# Side-chain preferences of a minibinder against a bacterial glycosyl transferase

## The starting design

The starting design is a 65-residue minibinder with three helices, modelled against a bacterial family 28 glycosyl transferase, possibly a single domain of it.

Target sequence: MIFVTVGTQLAFDRLIEAVDVWAGNNPGETVFAQIGPGQYKPKNCTFADFVPPDKANELIRTADLIISHAGMGSILTALKYQKPILVLPRKASLGEHRNEHQLATAKWLGRKPGVFVADEANDIATILSSRSQLKSGDGISEYAQPAFTDRLKDCIDLA

Starting binder sequence: MNERMKQVVKILKKKIKKIKDPKERKRKEKELKFPEELYDDIEEEEFPLDSQTTKIFIELVAAQL

The predicted pose of the binder on its target:
Amino acid sequence: MIFVTVGTQLAFDRLIEAVDVWAGNNPGETVFAQIGPGQYKPKNCTFADFVPPDKANELIRTADLIISHAGMGSILTALKYQKPILVLPRKASLGEHRNEHQLATAKWLGRKPGVFVADEANDIATILSSRSQLKSGDGISEYAQPAFTDRLKDCIDLA
Amino acid sequence: MNERMKQVVKILKKKIKKIKDPKERKRKEKELKFPEELYDDIEEEEFPLDSQTTKIFIELVAAQL
């Protein structure tokens, strides 16, 4: 099962349409999409406008692949559950976001194991044609030096 | 949540100020993304930060140093 999310507050029809077209050409794949306030209603995916946070978290935990806008929440949650995630960044130049933070997020995190980036919507089908190569990373400890991160963890003391 | 991120930002900014090479310090100040700049992309409604995702975020930011 592939979970697709655009978040809950901003439309992202460019992503949903690209995934929907791909799903139509791949009927053996099970796709569920959270489309937010989007106006494009997929024909080849099951979908909901809004998924409660606990359910969205469970969908990431059980999915085989996440396809998402380049939001930090989606990426961090996929990394938490060691799930591969393919992101398409929103573009402020297309009116999809107030700023270009998602492009910066994708540039920063696209080099991390398990995080894959489509630069354009048309890249999604190409990347998914090699779906077996979309693998998660090995875990958290690969990202930072332990001594520094241990001090940071102690300072914020996760409650 | 914002208080945890504010503390992390404070620690990271302090570490950057201790970089001895002025050219490297200035580059890090311009190129690093801090939680306060990226936090607008984390929606509490979609995927609220929990203890595990906060830990991952801190480790990713710290790895830039």

Binder helix 1 lies against target Phe148, Cys155 and Ile156. Helix 2 and the following loop reach target Met72, Gly73 and His101, while helix 3 covers target Leu76, Lys80 and Trp108.

Nothing here is measured in a laboratory: structures and outcomes alike are computed predictions. Each mutant is built on, and compared with, the incumbent, the best design so far. Mutated residues belong to the binder, and their contact partners to the target.

## Helix 2 and its flanking helices

The first mutant is p.Asp41Glu/p.Phe47Asp. Asp41 grazes His101, and Phe47 packs against Ala56, Ile60, Gly73, Ser74 and Thr77. The predicted association deteriorates, and no reliable pose emerges. A carboxylate probably suits the largely apolar site of Phe47 poorly, although the mutations are not separated.

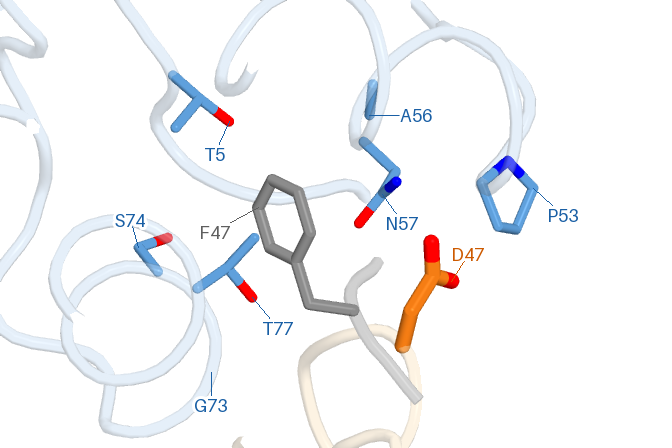
The p.Phe47Asp site near target Ala56, Gly73 and Thr77, overlaid on the earlier pose, with the old side chain gray, the new one orange and target residues blue. In every panel, a dashed line is a polar contact in that particular model; the description keeps to bonds found in a majority of the models.

In p.Lys15Arg/p.Glu31Phe/p.Asp41Glu, the original Lys15 rests on Phe148, Glu31 has no persistent partner, and Asp41 skims His101. If tested, this mutant is expected to finish far ahead, and it becomes the incumbent. Arg15 stays on Phe148, Phe31 meets Trp108, and Glu41 forms a salt bridge with Arg98 and hydrogen bonds with Asn99 and His101. Binder Phe34 also gains target His101 and Thr105. Aromatic packing and a longer acidic side chain may both contribute, and the result casts further suspicion on Asp47 in the first mutant.

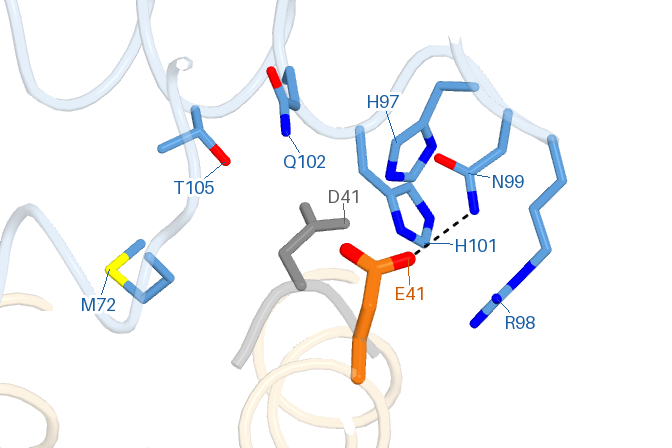
The p.Asp41Glu site with target Arg98, Asn99 and His101.

The pair p.Arg4Lys/p.Ala63Glu replaces an arginine hydrogen-bonded to the Ile156 backbone and an alanine against Tyr143 and Ala144. The modelled interface is plausibly more stable, and both mutations are kept. Lys4 makes only glancing contacts, while Glu63 pairs with Lys112. Elsewhere, binder Glu45 gains hydrogen bonds to target Thr8 and His97, as binder Glu46 leaves target Thr5. Either the new charge pair or this rearrangement could explain the gain.

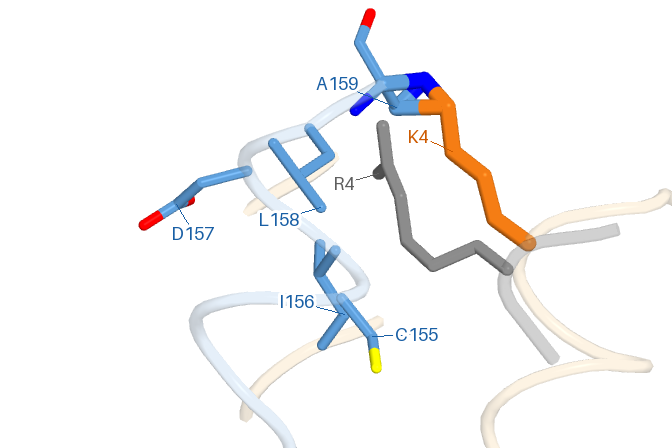
The p.Arg4Lys site with target Cys155, Ile156 and Ala159.

With p.Glu41Met/p.Ile42Val, the changes fall on the glutamate linking Arg98, Asn99 and His101 and on an isoleucine against Met72. The pair severely compromises predicted affinity. Val42 still meets Met72, but Met41 only brushes His97, and binder Glu45 loses its new hydrogen bonds. Methionine's inability to sustain the polar network is the likelier cause.

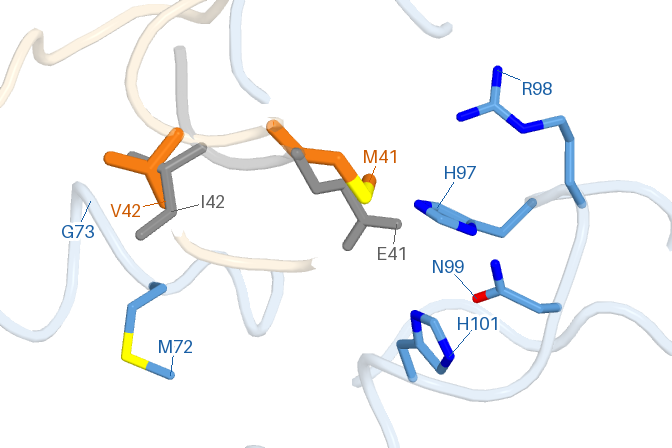
The p.Glu41Met/p.Ile42Val sites with target Met72, Arg98, Asn99 and His101.

In p.Val8Ala/p.Val61Ile, the first valine lightly touches Leu152, Cys155 and Ile156, and the second sits against Trp108. The computed association improves, giving a new incumbent. Ala8 grazes Ile156, Ile61 retains Trp108, and binder Ile42 gains target Gly73. Isoleucine may fill the space beside the indole better, but the contacts offer no clear explanation.

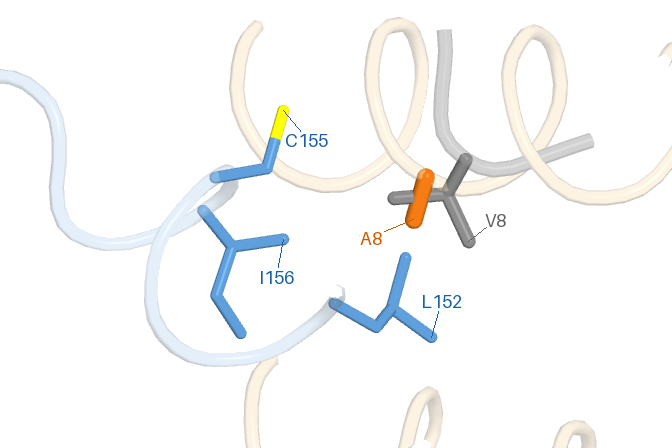
The p.Val8Ala site with target Leu152, Cys155 and Ile156.

## The Leu76 face and the helical margins

The mutant p.Thr53Lys/p.Glu59Ser/p.Gln64Glu alters helix 3, where Thr53 contacts Leu76 and Lys80, Glu59 pairs with Lys153, and Gln64 lies on Trp108. It is predicted to fall behind the incumbent. Lys53 adds a hydrogen bond to Thr77 and Glu64 a salt bridge to Lys112, whereas Ser59 loses Lys153. Binder Glu45 also loses its backbone bond to target Thr8, so new local bonds may come at a cost elsewhere.

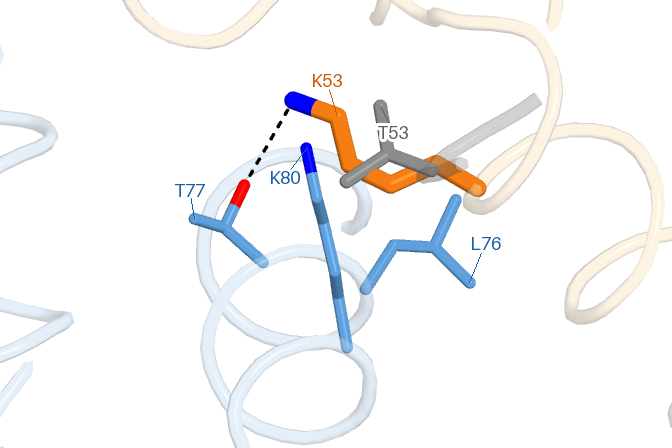
The p.Thr53Lys site with target Leu76, Thr77 and Lys80.

Next, p.Gln7Leu/p.Thr53Lys changes a glutamine that skims Ile156, along with the same threonine beside Leu76 and Lys80. The predicted interface is less stable. Leu7 reaches Cys155 and Lys53 again bonds to Thr77, but binder Glu45 again loses its backbone bonds to target Thr8. The shared lysine is suspect, perhaps because it places a long, positive side chain beside target Lys80.

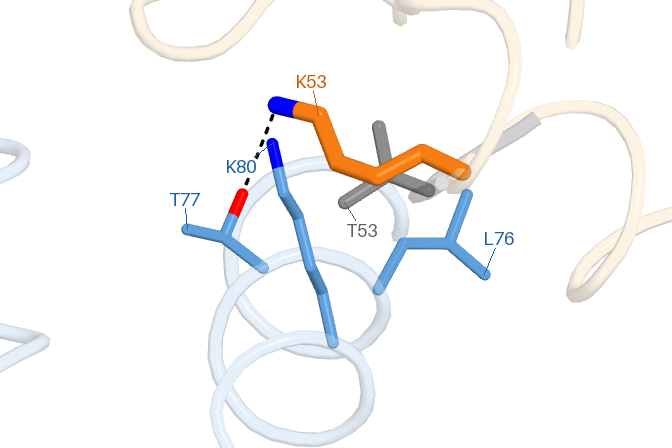
The p.Thr53Lys site in this double mutant, with target Leu76, Thr77 and Lys80.

In p.Gln7Ala/p.Glu37Asn/p.Glu44His, the original Gln7 grazes Ile156, Glu37 hydrogen-bonds to His101, and Glu44 pairs with Arg98. These mutations reduce predicted affinity. Ala7, Asn37 and His44 keep only faint contacts, with Ala159, His101 and Gln9 respectively. Removing two acids probably loosens the hold on the target's Arg98–His101 stretch.

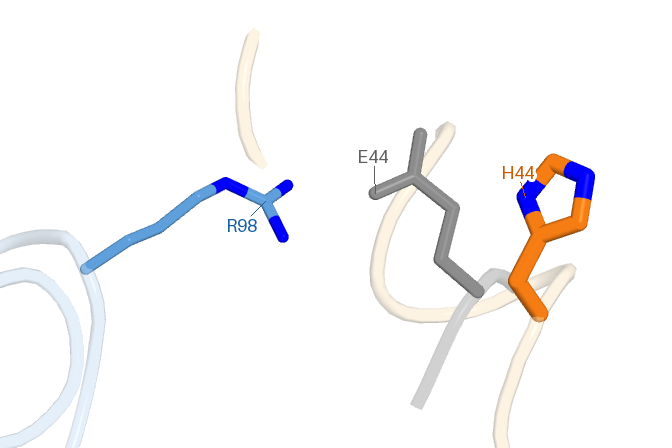
The p.Glu44His site with target Arg98.

The mutant p.Glu37Ser/p.Glu44Asp/p.Thr53Ser shortens the side chains contacting, in turn, His101, Arg98, and Leu76 with Lys80. The modelled association deteriorates sharply. Both serines almost lose contact, and Asp44 has no lasting partner despite retaining its charge. Reach therefore seems to matter, though no single mutation can be blamed.

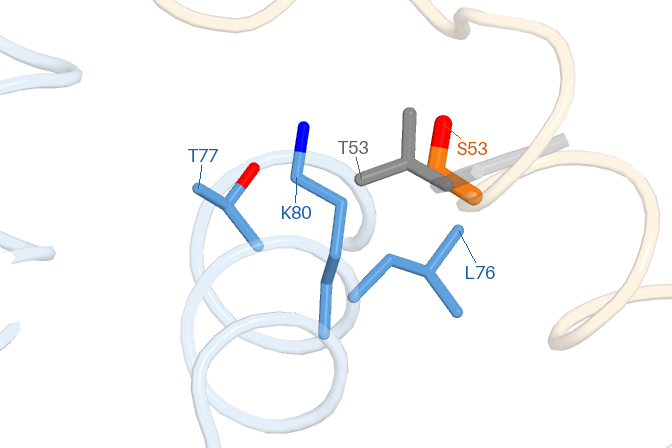
The p.Thr53Ser site with target Leu76, Thr77 and Lys80.

In p.Ile11Ser/p.Arg15Trp/p.Phe31His, the outgoing Ile11 packs against Cys155, Arg15 sits near the like-charged Arg151, and Phe31 lies on Trp108. This mutant is expected to trail far behind. The pose shifts: Trp15 meets Cys155 and Leu158, but Ser11 scarcely reaches Cys155 and His31 has no stable partner. Losing two hydrophobic contacts may outweigh any relief of repulsion, and the bulky tryptophan could itself displace the binder.

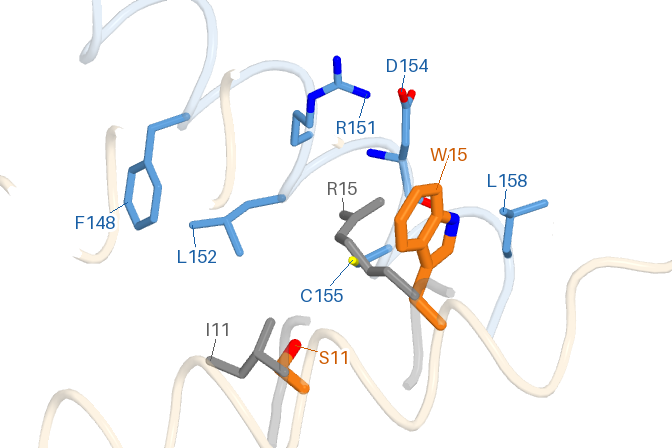
The p.Arg15Trp/p.Ile11Ser sites with target Arg151, Cys155 and Leu158.

The pair p.Glu59Ser/p.Gln64Glu revisits the residues contacting Lys153 and Trp108. The computed interface is about as stable as before, and the incumbent stays. Ser59 gives up the salt bridge, and Glu64 remains on Trp108. That bridge thus appears dispensable, and the comparison singles out p.Thr53Lys as the cause of the decline when it accompanies these two mutations.

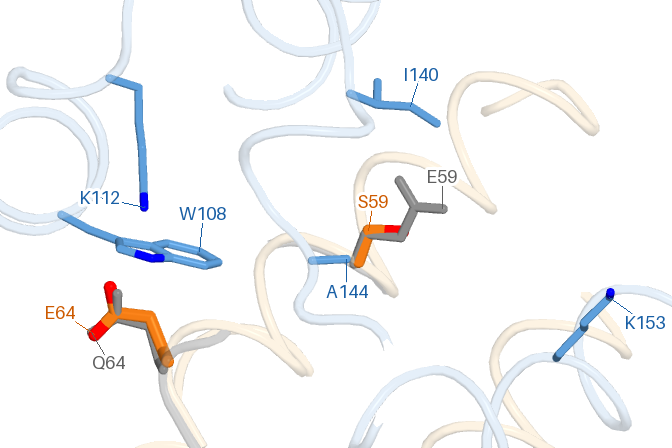
The p.Glu59Ser/p.Gln64Glu sites with target Trp108, Lys112 and Lys153.

## The Arg98 loop and the Met72–Trp108 surface

The mutant p.Glu41Tyr/p.Glu45Leu/p.Asp50Leu replaces three acids. Glu41 engages Arg98, Asn99 and His101, Glu45 engages Thr8, His97 and Arg98, and Asp50 pairs with Lys80. Predicted affinity falls steeply, with no dependable pose. Uncharged replacements cannot supply these salt bridges, a likely explanation consistent with the earlier Met41 mutant.

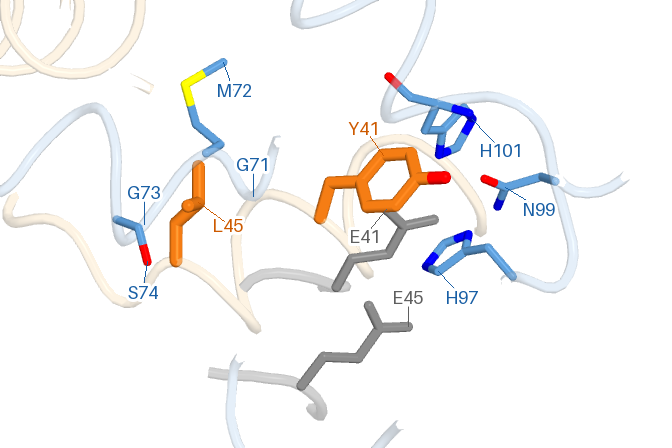
The p.Glu45Leu/p.Glu41Tyr sites, overlaid on the earlier pose, with target His97, Asn99 and His101.

In p.Phe57Tyr/p.Glu59Ser, the phenylalanine lies among Met72, Leu76 and Trp108, and the glutamate pairs with Lys153. The predicted association holds, and the incumbent is retained. Tyr57 keeps all three partners, suggesting room for a hydroxyl, while Ser59 meets Phe148. Binder Glu37 loses target His101 without evident cost.

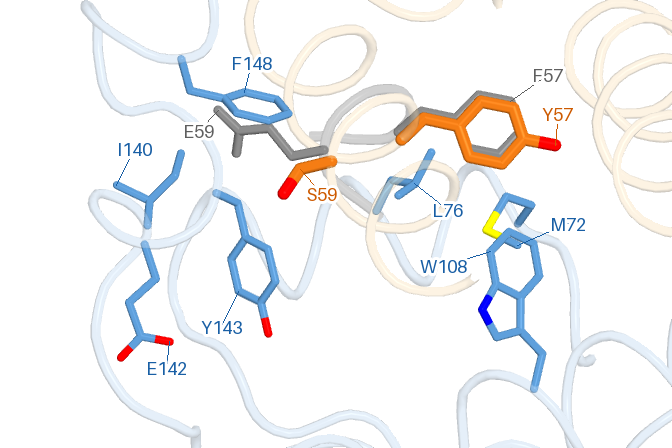
The p.Phe57Tyr/p.Glu59Ser sites with target Met72, Leu76, Trp108 and Phe148.

With p.Glu37Ser/p.Asp50Gln/p.Ile56Gln, the affected contacts are Glu37 with His101, Asp50 with Lys80, and Ile56 with Leu76, Leu79 and Lys80. The mutant is expected to finish far behind, and it cannot be placed with confidence. A polar amide against two leucines and the loss of a charge pair are both plausible causes.

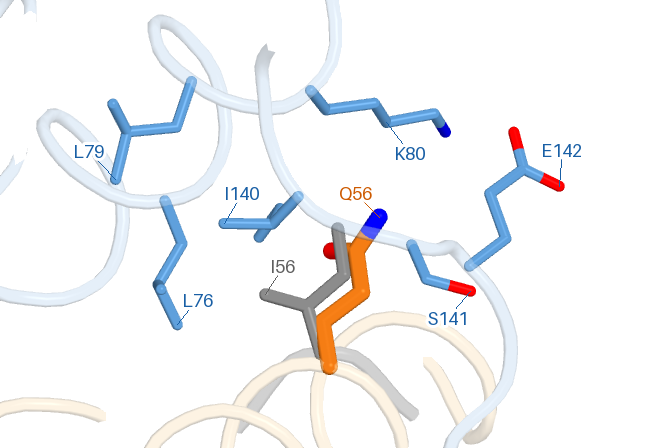
The p.Ile56Gln site with target Leu76, Leu79 and Lys80.

The pair p.Leu38Val/p.Glu59Ser trims a leucine against Met72 and His101 and the glutamate opposite Lys153. The modelled interface is roughly as stable as before, so neither mutation is adopted. Val38 keeps both partners and Ser59 again meets Phe148. A smaller aliphatic side chain apparently suffices at position 38.

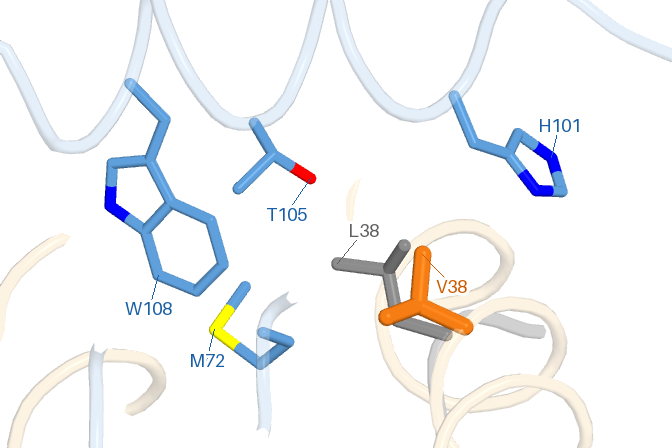
The p.Leu38Val site with target Met72 and His101.

In p.Glu45Thr/p.Ile61Thr/p.Gln64Trp, the original Glu45 links Thr8, His97 and Arg98, while Ile61 and Gln64 both rest on Trp108. The mutations greatly compromise predicted affinity. The pose shifts, Thr45 retains only a hydrogen bond to Thr8, and Thr61 and Trp64 merely graze Trp108. Weakening two separate patches probably accounts for the loss, and the added aromatic ring does not compensate.

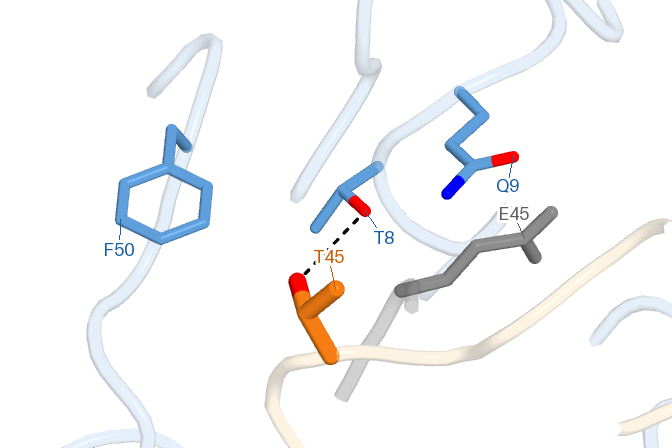
The p.Glu45Thr site, with the old binder overlaid on the new pose, near target Thr8 and Gln9.

## The interface as a whole

The best design carries p.Arg4Lys/p.Val8Ala/p.Lys15Arg/p.Glu31Phe/p.Asp41Glu/p.Val61Ile/p.Ala63Glu. It is predicted to bind far better than the start, with a confidently modelled interface.

Final binder sequence: MNEKMKQAVKILKKRIKKIKDPKERKRKEKFLKFPEELYDEIEEEEFPLDSQTTKIFIELIAEQL

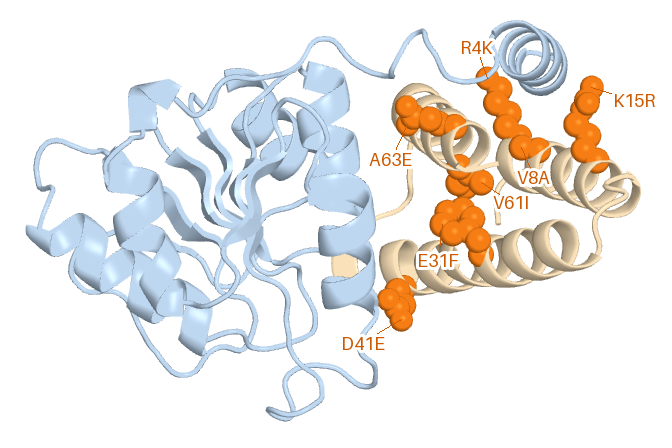
The final complex, with the target pale blue, the binder pale orange and side chains that differ from the start as orange spheres.

The predictions favor long acidic side chains facing the target's His97–His101 stretch, supplied by binder Glu41, Glu44 and Glu45. The backbone bond from binder Glu45 to target Thr8 disappears in many poorer mutants and seems worth preserving. Binder Asp50 and Glu63 complement target Lys80 and Lys112, whereas binder position 59 tolerates serine.

They also favor hydrophobic cover of target Met72, Leu76 and Trp108, with aromatic rings at binder positions 31, 34 and 57 and aliphatic side chains at 38, 42, 56 and 61. Binder Ile11 and Phe47 make further apolar contacts, while Tyr57 and Val38 appear acceptable.

The clearest substitution to avoid is lysine at binder position 53, where threonine fares better. On evidence from combined mutations, the predictions also disfavor shortening or neutralizing the acids around target Arg98, and placing polar side chains at binder positions 11, 31, 47, 56 and 61.